# Mutating a minibinder against a DUF1971 domain-containing protein

The target is a DUF1971 domain-containing protein from an unclassified Novosphingobium, and the sequence used here may be one domain of it.

Target sequence: MAEPYKTTSVWTSDRLPAGIRSAHSTKAGTWGLLNVLEGEVLLVFEDGSGNVRVTPGNPGLIPPEVLHHVEPAAGAKMQVEFYHENPLA

The binder is a helical miniprotein of 91 residues.

Starting sequence: DNFFNLSEDEFVDVMELLEEEARKHPGVKSKKELRKILFNFLPDALAEVAKKHYGKKLSKKEKKEGRREFMRKYGKDLDSIVDREFEEMNN

The predicted pose of the binder on its target:
């Protein structure tokens, strides 16, 4: 089982950094895993491939170098883990 | 080929360093003073991130350029840290 090399603090919708709320990506070889602890967060991929509704127990995978942003519902709590390999493989 | 195009995890590292630095200054008298402290610290934060993620030592010129680029992209986030941390320290 892969282990994350970094885990963010818990972000609430009102404290989410603007740099995370706008389009951004990880570097080559870095995978993100969006965990929702309460409520729901919409994970939006900027290439138009789709949106993922992320809820507790149903994490959102962020592949390397893919532009995305998040749209949290009011009251949502989230946390991102970073991995050097696909954590869901 | 801009070294200071921070990936998501690197951006989060810089944000955490700025928050930690803010908390070392509970005696600051204004948000403007705290913002100046964090602005002046930002080159050191970027240098630490460069060392952690790439094993790279930044030159003085690279530190200044990195701060310029960080403020261009993420200045709102620095301002948010200033607002939040100052109010938490003074409540």
């Amino acid at each position: 089982m892969a282990e994350p090399y970094k885990t963010t603090s818990v972000w609430t919708s009102d404290r989410l950094p603007a740099g995370i709320r706008s389009a951004h990506s990880t570097k080559a070889g870095t995978w993100g895993l969006l965990n929702v602890l309460e409520g729901e967060v919409l994970l939006v991929f900027e290439d138009g491939s789709g949106n993922v509704r992320v809820t507790p127990g149903n994490p959102g995978l962020i592949p390397p170098e893919v532009l995305h942003h998040v749209e949290p519902a009011a009251g949502a709590k989230m946390q991102v883990e970073f991995y050097h390999e696909n954590p869901l493989a | 080929d801009n070294f200071f195009n921070l990936s998501e995890d690197e951006f989060v590292d810089v944000m955490e360093l700025l928050e930690e630095e803010a908390r070392k200054h509970p005696g600051v008298k204004s948000k403007k003073e705290l913002r100046k402290i964090l602005f002046n610290f930002l080159p050191d934060a970027l240098a630490e991130v460069a060392k952690k993620h790439y094993g790279k030592k930044l030159s003085k010129k690279e530190k200044k350029e990195g701060r310029r680029e960080f403020m261009r992209k993420y200045g709102k986030d620095l301002d948010s840290i200033v607002d939040r941390e100052f109010e938490e320290m003074n409540n």

The site on the target combines nonpolar side chains (W11, P17, I20, F82), basic ones (K6, R15, K27) and a loop running through H24, S25 and T26. The binder meets it mainly with helices 1 and 3.

All structures and binding effects described here are computed, not measured. Each mutant is built on and compared with the reference, the best design so far.

## Mutant 1: R84Y

Binder R84, in helix 3, rests against the like-charged target R15. R84Y is predicted to be roughly neutral for binding. The tyrosine still lies against R15, but binder E88 loses its salt bridge to that residue, so relief of repulsion may be offset by lost attraction. The starting design remains the reference.

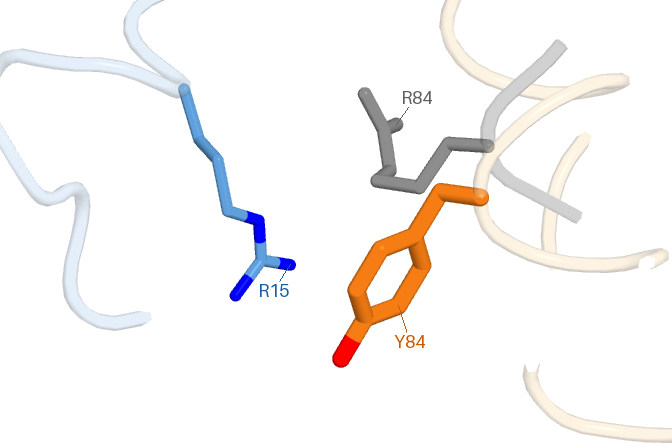
R84Y beside target R15, with the old side chain in gray, the new one in orange and the target in blue. These views use one predicted model apiece and draw its polar contacts as dashes; the text follows the consensus of the predictions, so the two can differ.

## Mutant 2: D77I

Binder D77, in helix 3, touches target P17 and A18 and hydrogen-bonds to the backbone of A18 and G19. Applied to this binder, D77I is predicted to be detrimental to binding. The pose shifts, and the isoleucine meets target S22 instead. The lost hydrogen bonds, which a hydrocarbon side chain cannot make, probably help position the binder. D77 stays.

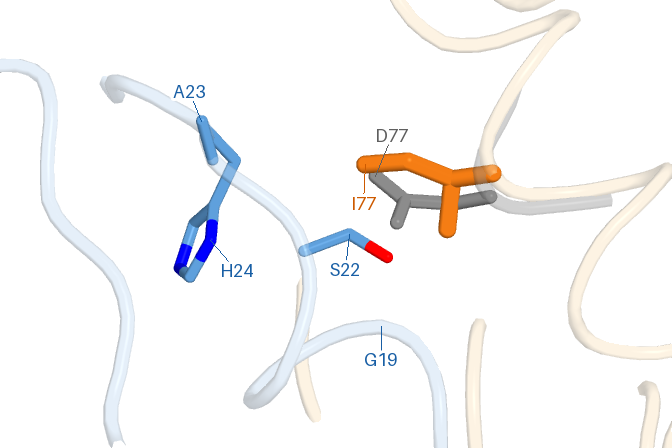
D77I near target G19, S22, A23 and H24, with the old binder laid onto the new pose.

## Mutant 3: D9N, E10K, R84P

In helix 1, binder D9 and E10 both form salt bridges with target K27, and D9 also hydrogen-bonds to Y5 and touches F82. Binder R84 meets target R15. Following these mutations, predicted binding is greatly reduced, and they are dropped. No reliable pose emerges. Removing acids near K27 and placing proline in a helix are both plausible causes.

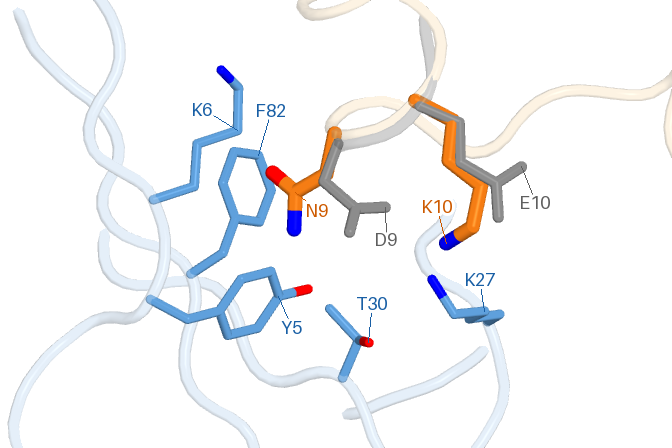
D9N and E10K laid onto the earlier pose, near target Y5, K27 and F82.

## Mutant 4: E8D, D9E, R84E

Binder E8, in helix 1, lies against target I20, H24 and F82, hydrogen-bonds to H24 and H68, and pairs backbones with S25. Binder D9 engages target Y5, K27 and F82, while R84 meets target R15. For this variant, the computed strength of binding shrinks, so the reference stands.

The shorter D8 loses target I20, E9 reaches target T26 and T30, and E84 only grazes R15. Binder E10 and E88 lose their salt bridges. No single mutation can be blamed from this mutant alone.

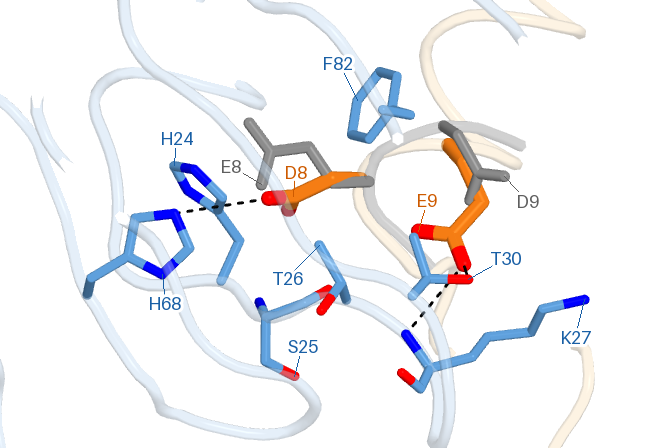
E8D and D9E among target H24, S25, T26, K27, T30, H68 and F82.

## Mutant 5: E10A, D13Q, E88R

Binder E10 and D13 in helix 1 and E88 in helix 3 form salt bridges with target K27, K6 and R15, respectively. This form of the binder is expected to grip the target less tightly and is set aside. Q13 still touches K6, but all three bridges are gone, suggesting that charge pairing collectively helps at this basic site.

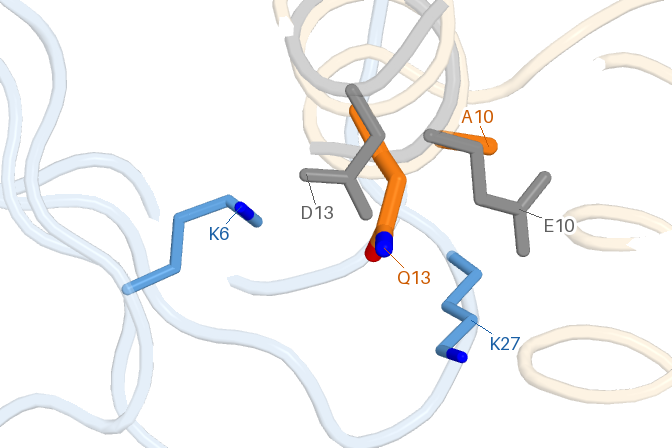
D13Q and E10A with target K6 and K27.

## Mutant 6: D9E

Binder D9 hydrogen-bonds to target Y5, pairs with the charge of K27 and touches F82. D9E alone is modelled as favorable for binding and becomes the reference.

The glutamate trades those polar contacts for hydrogen bonds to target T30 and the K27 backbone, and lies along T26, K27, T30 and F82. Its extra methylene apparently lets the carboxylate reach into the loop. This points to E8D, R84E or both as the liability in mutant 4.

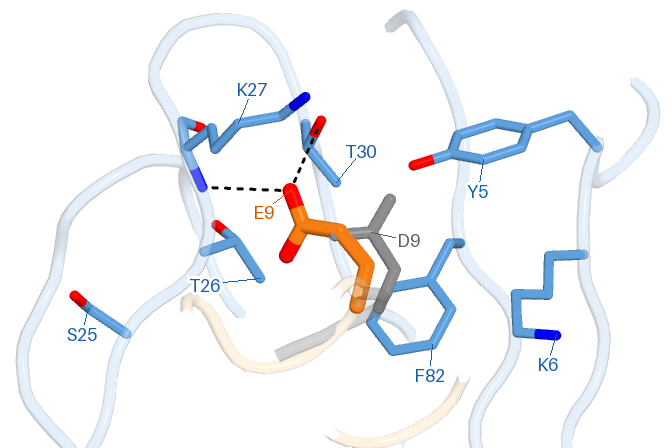
D9E with target Y5, T26, K27, T30 and F82.

## Mutant 7: E16H

Binder E16, in helix 1, forms a salt bridge with target K6. In this binder, E16H is predicted to harm binding. The histidine finds no lasting contact, probably because a shorter, mostly neutral side chain cannot replace an acid opposite lysine. E16 is retained.

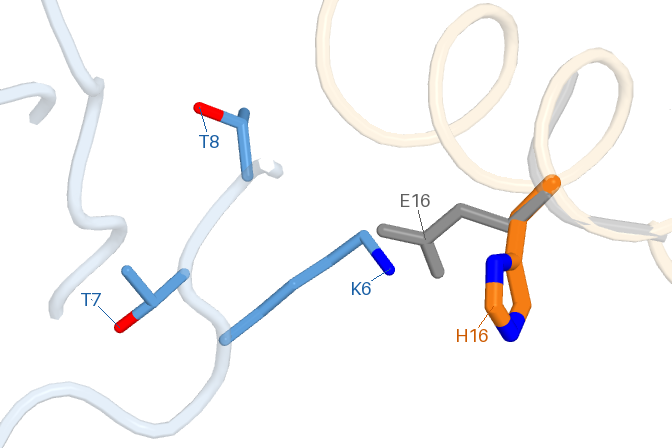
E16H near target K6, T7 and T8.

## Mutant 8: E9R, F11T, E16K

Binder E9 bonds to target K27 and T30, F11 in helix 1 covers target P17, G19 and I20, and E16 pairs with target K6. After these mutations, modelled binding falls sharply, and none is kept. The pose is uncertain, but two charge reversals near lysines and the loss of an aromatic ring could each contribute.

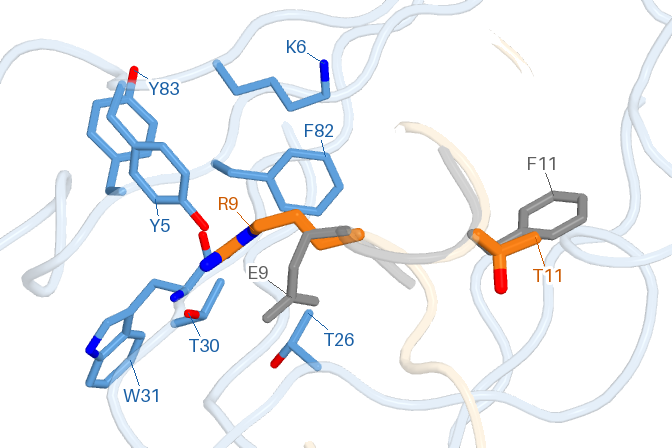
E9R and F11T laid onto the earlier pose, with target Y5, K6, T26, T30 and F82.

## Mutant 9: E8M

Binder E8 hydrogen-bonds to target H24 and H68 while lying against the nonpolar I20 and F82. For the E8M variant, the predicted strength of binding grows, making it the new reference.

Methionine gives up both histidine hydrogen bonds, keeps the backbone bond to target S25, and adds T26 and V80 to its contacts with I20, H24 and F82. This pocket seems better suited to a flexible hydrophobic chain than to a carboxylate, which is costly to remove from water.

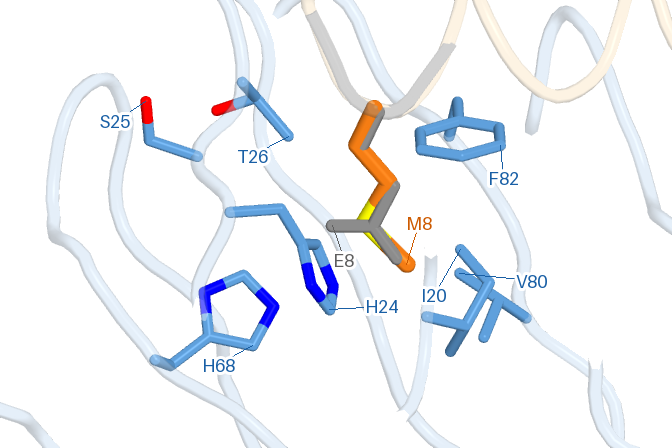
E8M among target I20, H24, T26, H68, V80 and F82.

## Mutant 10: M8H, E9F, F11W

Binder M8 occupies the pocket by target V80, E9 bonds to the target loop, and F11 covers target P17, G19 and I20. This form is predicted to grip far less tightly and is discarded. No dependable pose is found. The new rings may crowd the interface, though their effects cannot be separated.

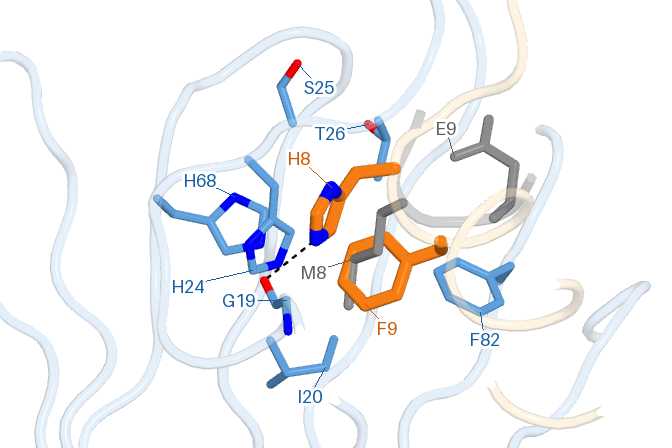
E9F and M8H with target I20, H24, T26, H68 and F82.

## Mutant 11: E9V

Binder E9 hydrogen-bonds to target T30 and the K27 backbone. E9V is computed to be unfavorable for binding. Valine touches only target F82, presumably because it lacks both the reach and the polar tip needed to engage the loop. E9 stays.

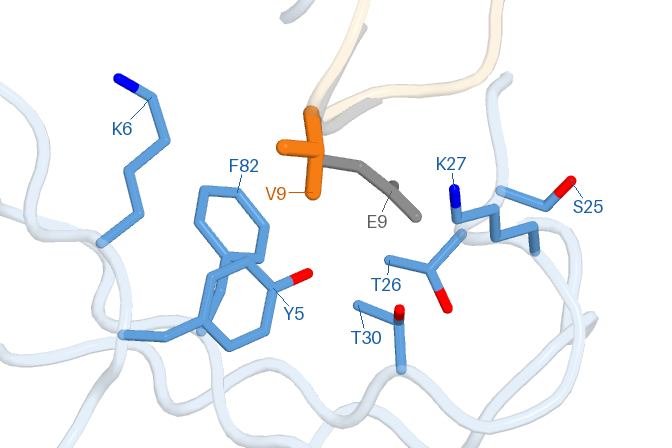
E9V beside target T26, K27, T30 and F82.

## Mutant 12: E9T, F11M, E16Q

Binder E9 holds the target loop, F11 rests on target P17, G19 and I20, and E16 pairs with target K6. Applied together, these mutations are predicted to be highly detrimental to binding, leaving the reference unchanged. The binder cannot be placed with confidence. Losing both acids is a likely factor, given mutants 7 and 11, while the effect of F11M is unresolved.

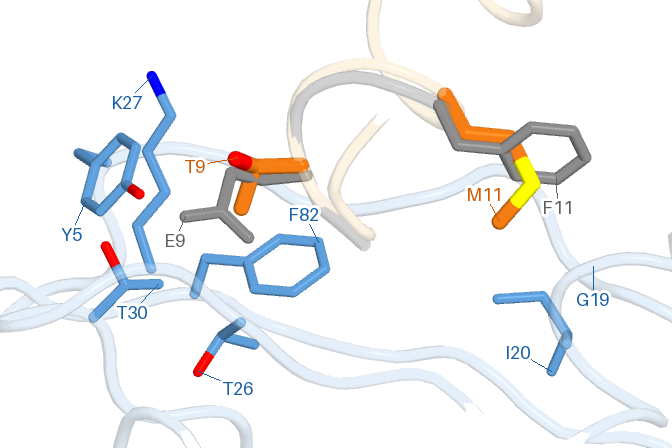
E9T and F11M with target G19, I20, K27, T30 and F82.

## Mutant 13: M8D, E9D, E21Q

Binder M8 fills the pocket and E9 bonds to the target loop, while E21, further along helix 1, has no stable target contact. Following these mutations, computed binding is much reduced, and they are not carried forward.

D8 loses target V80, and D9 leaves the loop for target Y5. Binder S7 and Y54 gain hydrogen bonds to target K27 as binder H53 loses one. Undoing the earlier gains at positions 8 and 9 probably explains the drop.

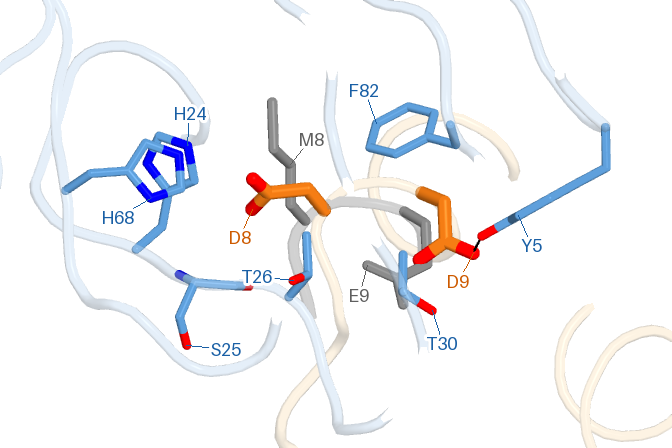
M8D and E9D with target Y5, H24, T26, T30 and F82.

## Mutant 14: M8D, K60E, R84E

Binder M8 contacts target I20, V80 and F82, among others. In helix 3, K60 has no lasting target contact and R84 meets target R15. For this variant, predicted binding strength shrinks greatly, and the reference holds.

D8 hydrogen-bonds to target H68 but loses I20 and V80. E84 hardly reaches R15, and the salt bridges of binder E10 and E88 disappear. A short acid in the pocket is again a suspect, though not tested alone.

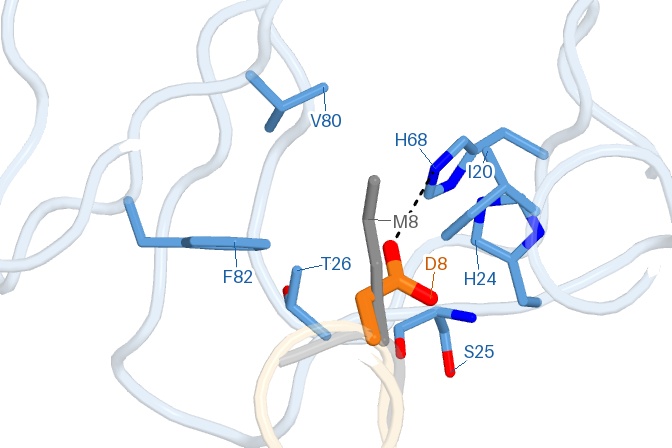
M8D among target I20, H24, H68, V80 and F82.

## Mutant 15: M15Y, Y74H, R84Y

Binder M15, in helix 1, touches target P17, while Y74 and R84 in helix 3 touch target G19 and R15, respectively. This form is modelled to grip the target more tightly and becomes the reference.

Y15 and Y84 keep the same partners, H74 only brushes G19, and binder E88 loses its salt bridge. These contacts do not explain the gain. R84Y alone is about neutral in the starting design, so the credit stays with the combination.

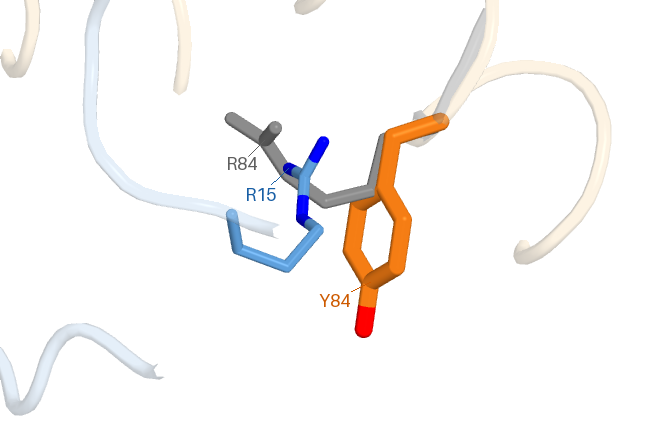
R84Y next to target R15.

## Mutant 16: E9F

Binder E9 lies along target T26, K27, T30 and F82, with hydrogen bonds to the loop. E9F is predicted to be strongly unfavorable for binding and is rejected. The ring settles against target Y5, K6 and F82 instead, and this packing apparently cannot replace the loop bonds.

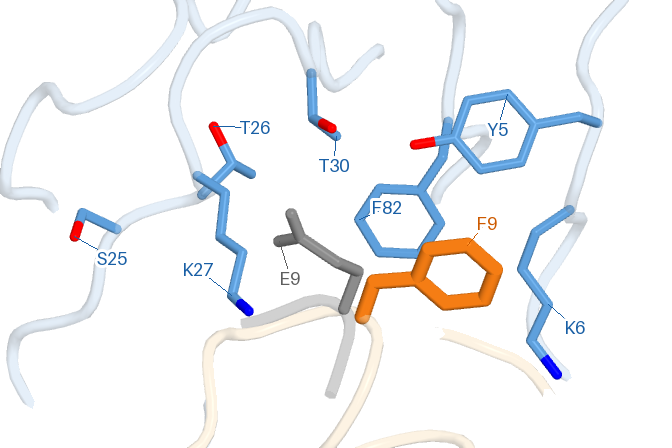
E9F with target Y5, K6, K27, T30 and F82.

## The final design

The best design is mutant 15, which carries E8M, D9E, M15Y, Y74H and R84Y. It is predicted to bind far better than the starting design, with a confidently modelled interface.

Final sequence: DNFFNLSMEEFVDVYELLEEEARKHPGVKSKKELRKILFNFLPDALAEVAKKHYGKKLSKKEKKEGRREFMRKHGKDLDSIVDYEFEEMNN

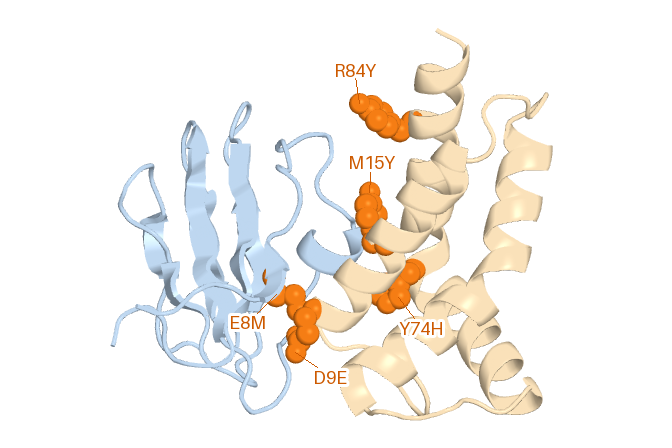
The final complex, with the target in pale blue, the binder in pale orange and the side chains that differ from the start as orange spheres.

## What this target wants from a binder

The clearest preferences lie at binder positions 8 and 9. At 8, the predictions favor a flexible hydrophobic side chain, methionine, against target I20, V80 and F82. At 9, they favor glutamate, which reaches target T30 and the K27 backbone, over aspartate, valine or phenylalanine.

They also favor keeping binder D77 on the backbone of target A18 and G19, and binder E16 opposite target K6. Binder F11 and V12 provide nonpolar packing and D13 adds a salt bridge, although none is tested alone. Binder Y15, H74 and Y84 are favored only as a set.

The predictions argue against stripping acids from around the target's lysines, or exchanging hydrogen bonds to its backbone for hydrophobic bulk. With evidence only from combined mutations, they also disfavor aspartate at binder position 8 and replacement of F11.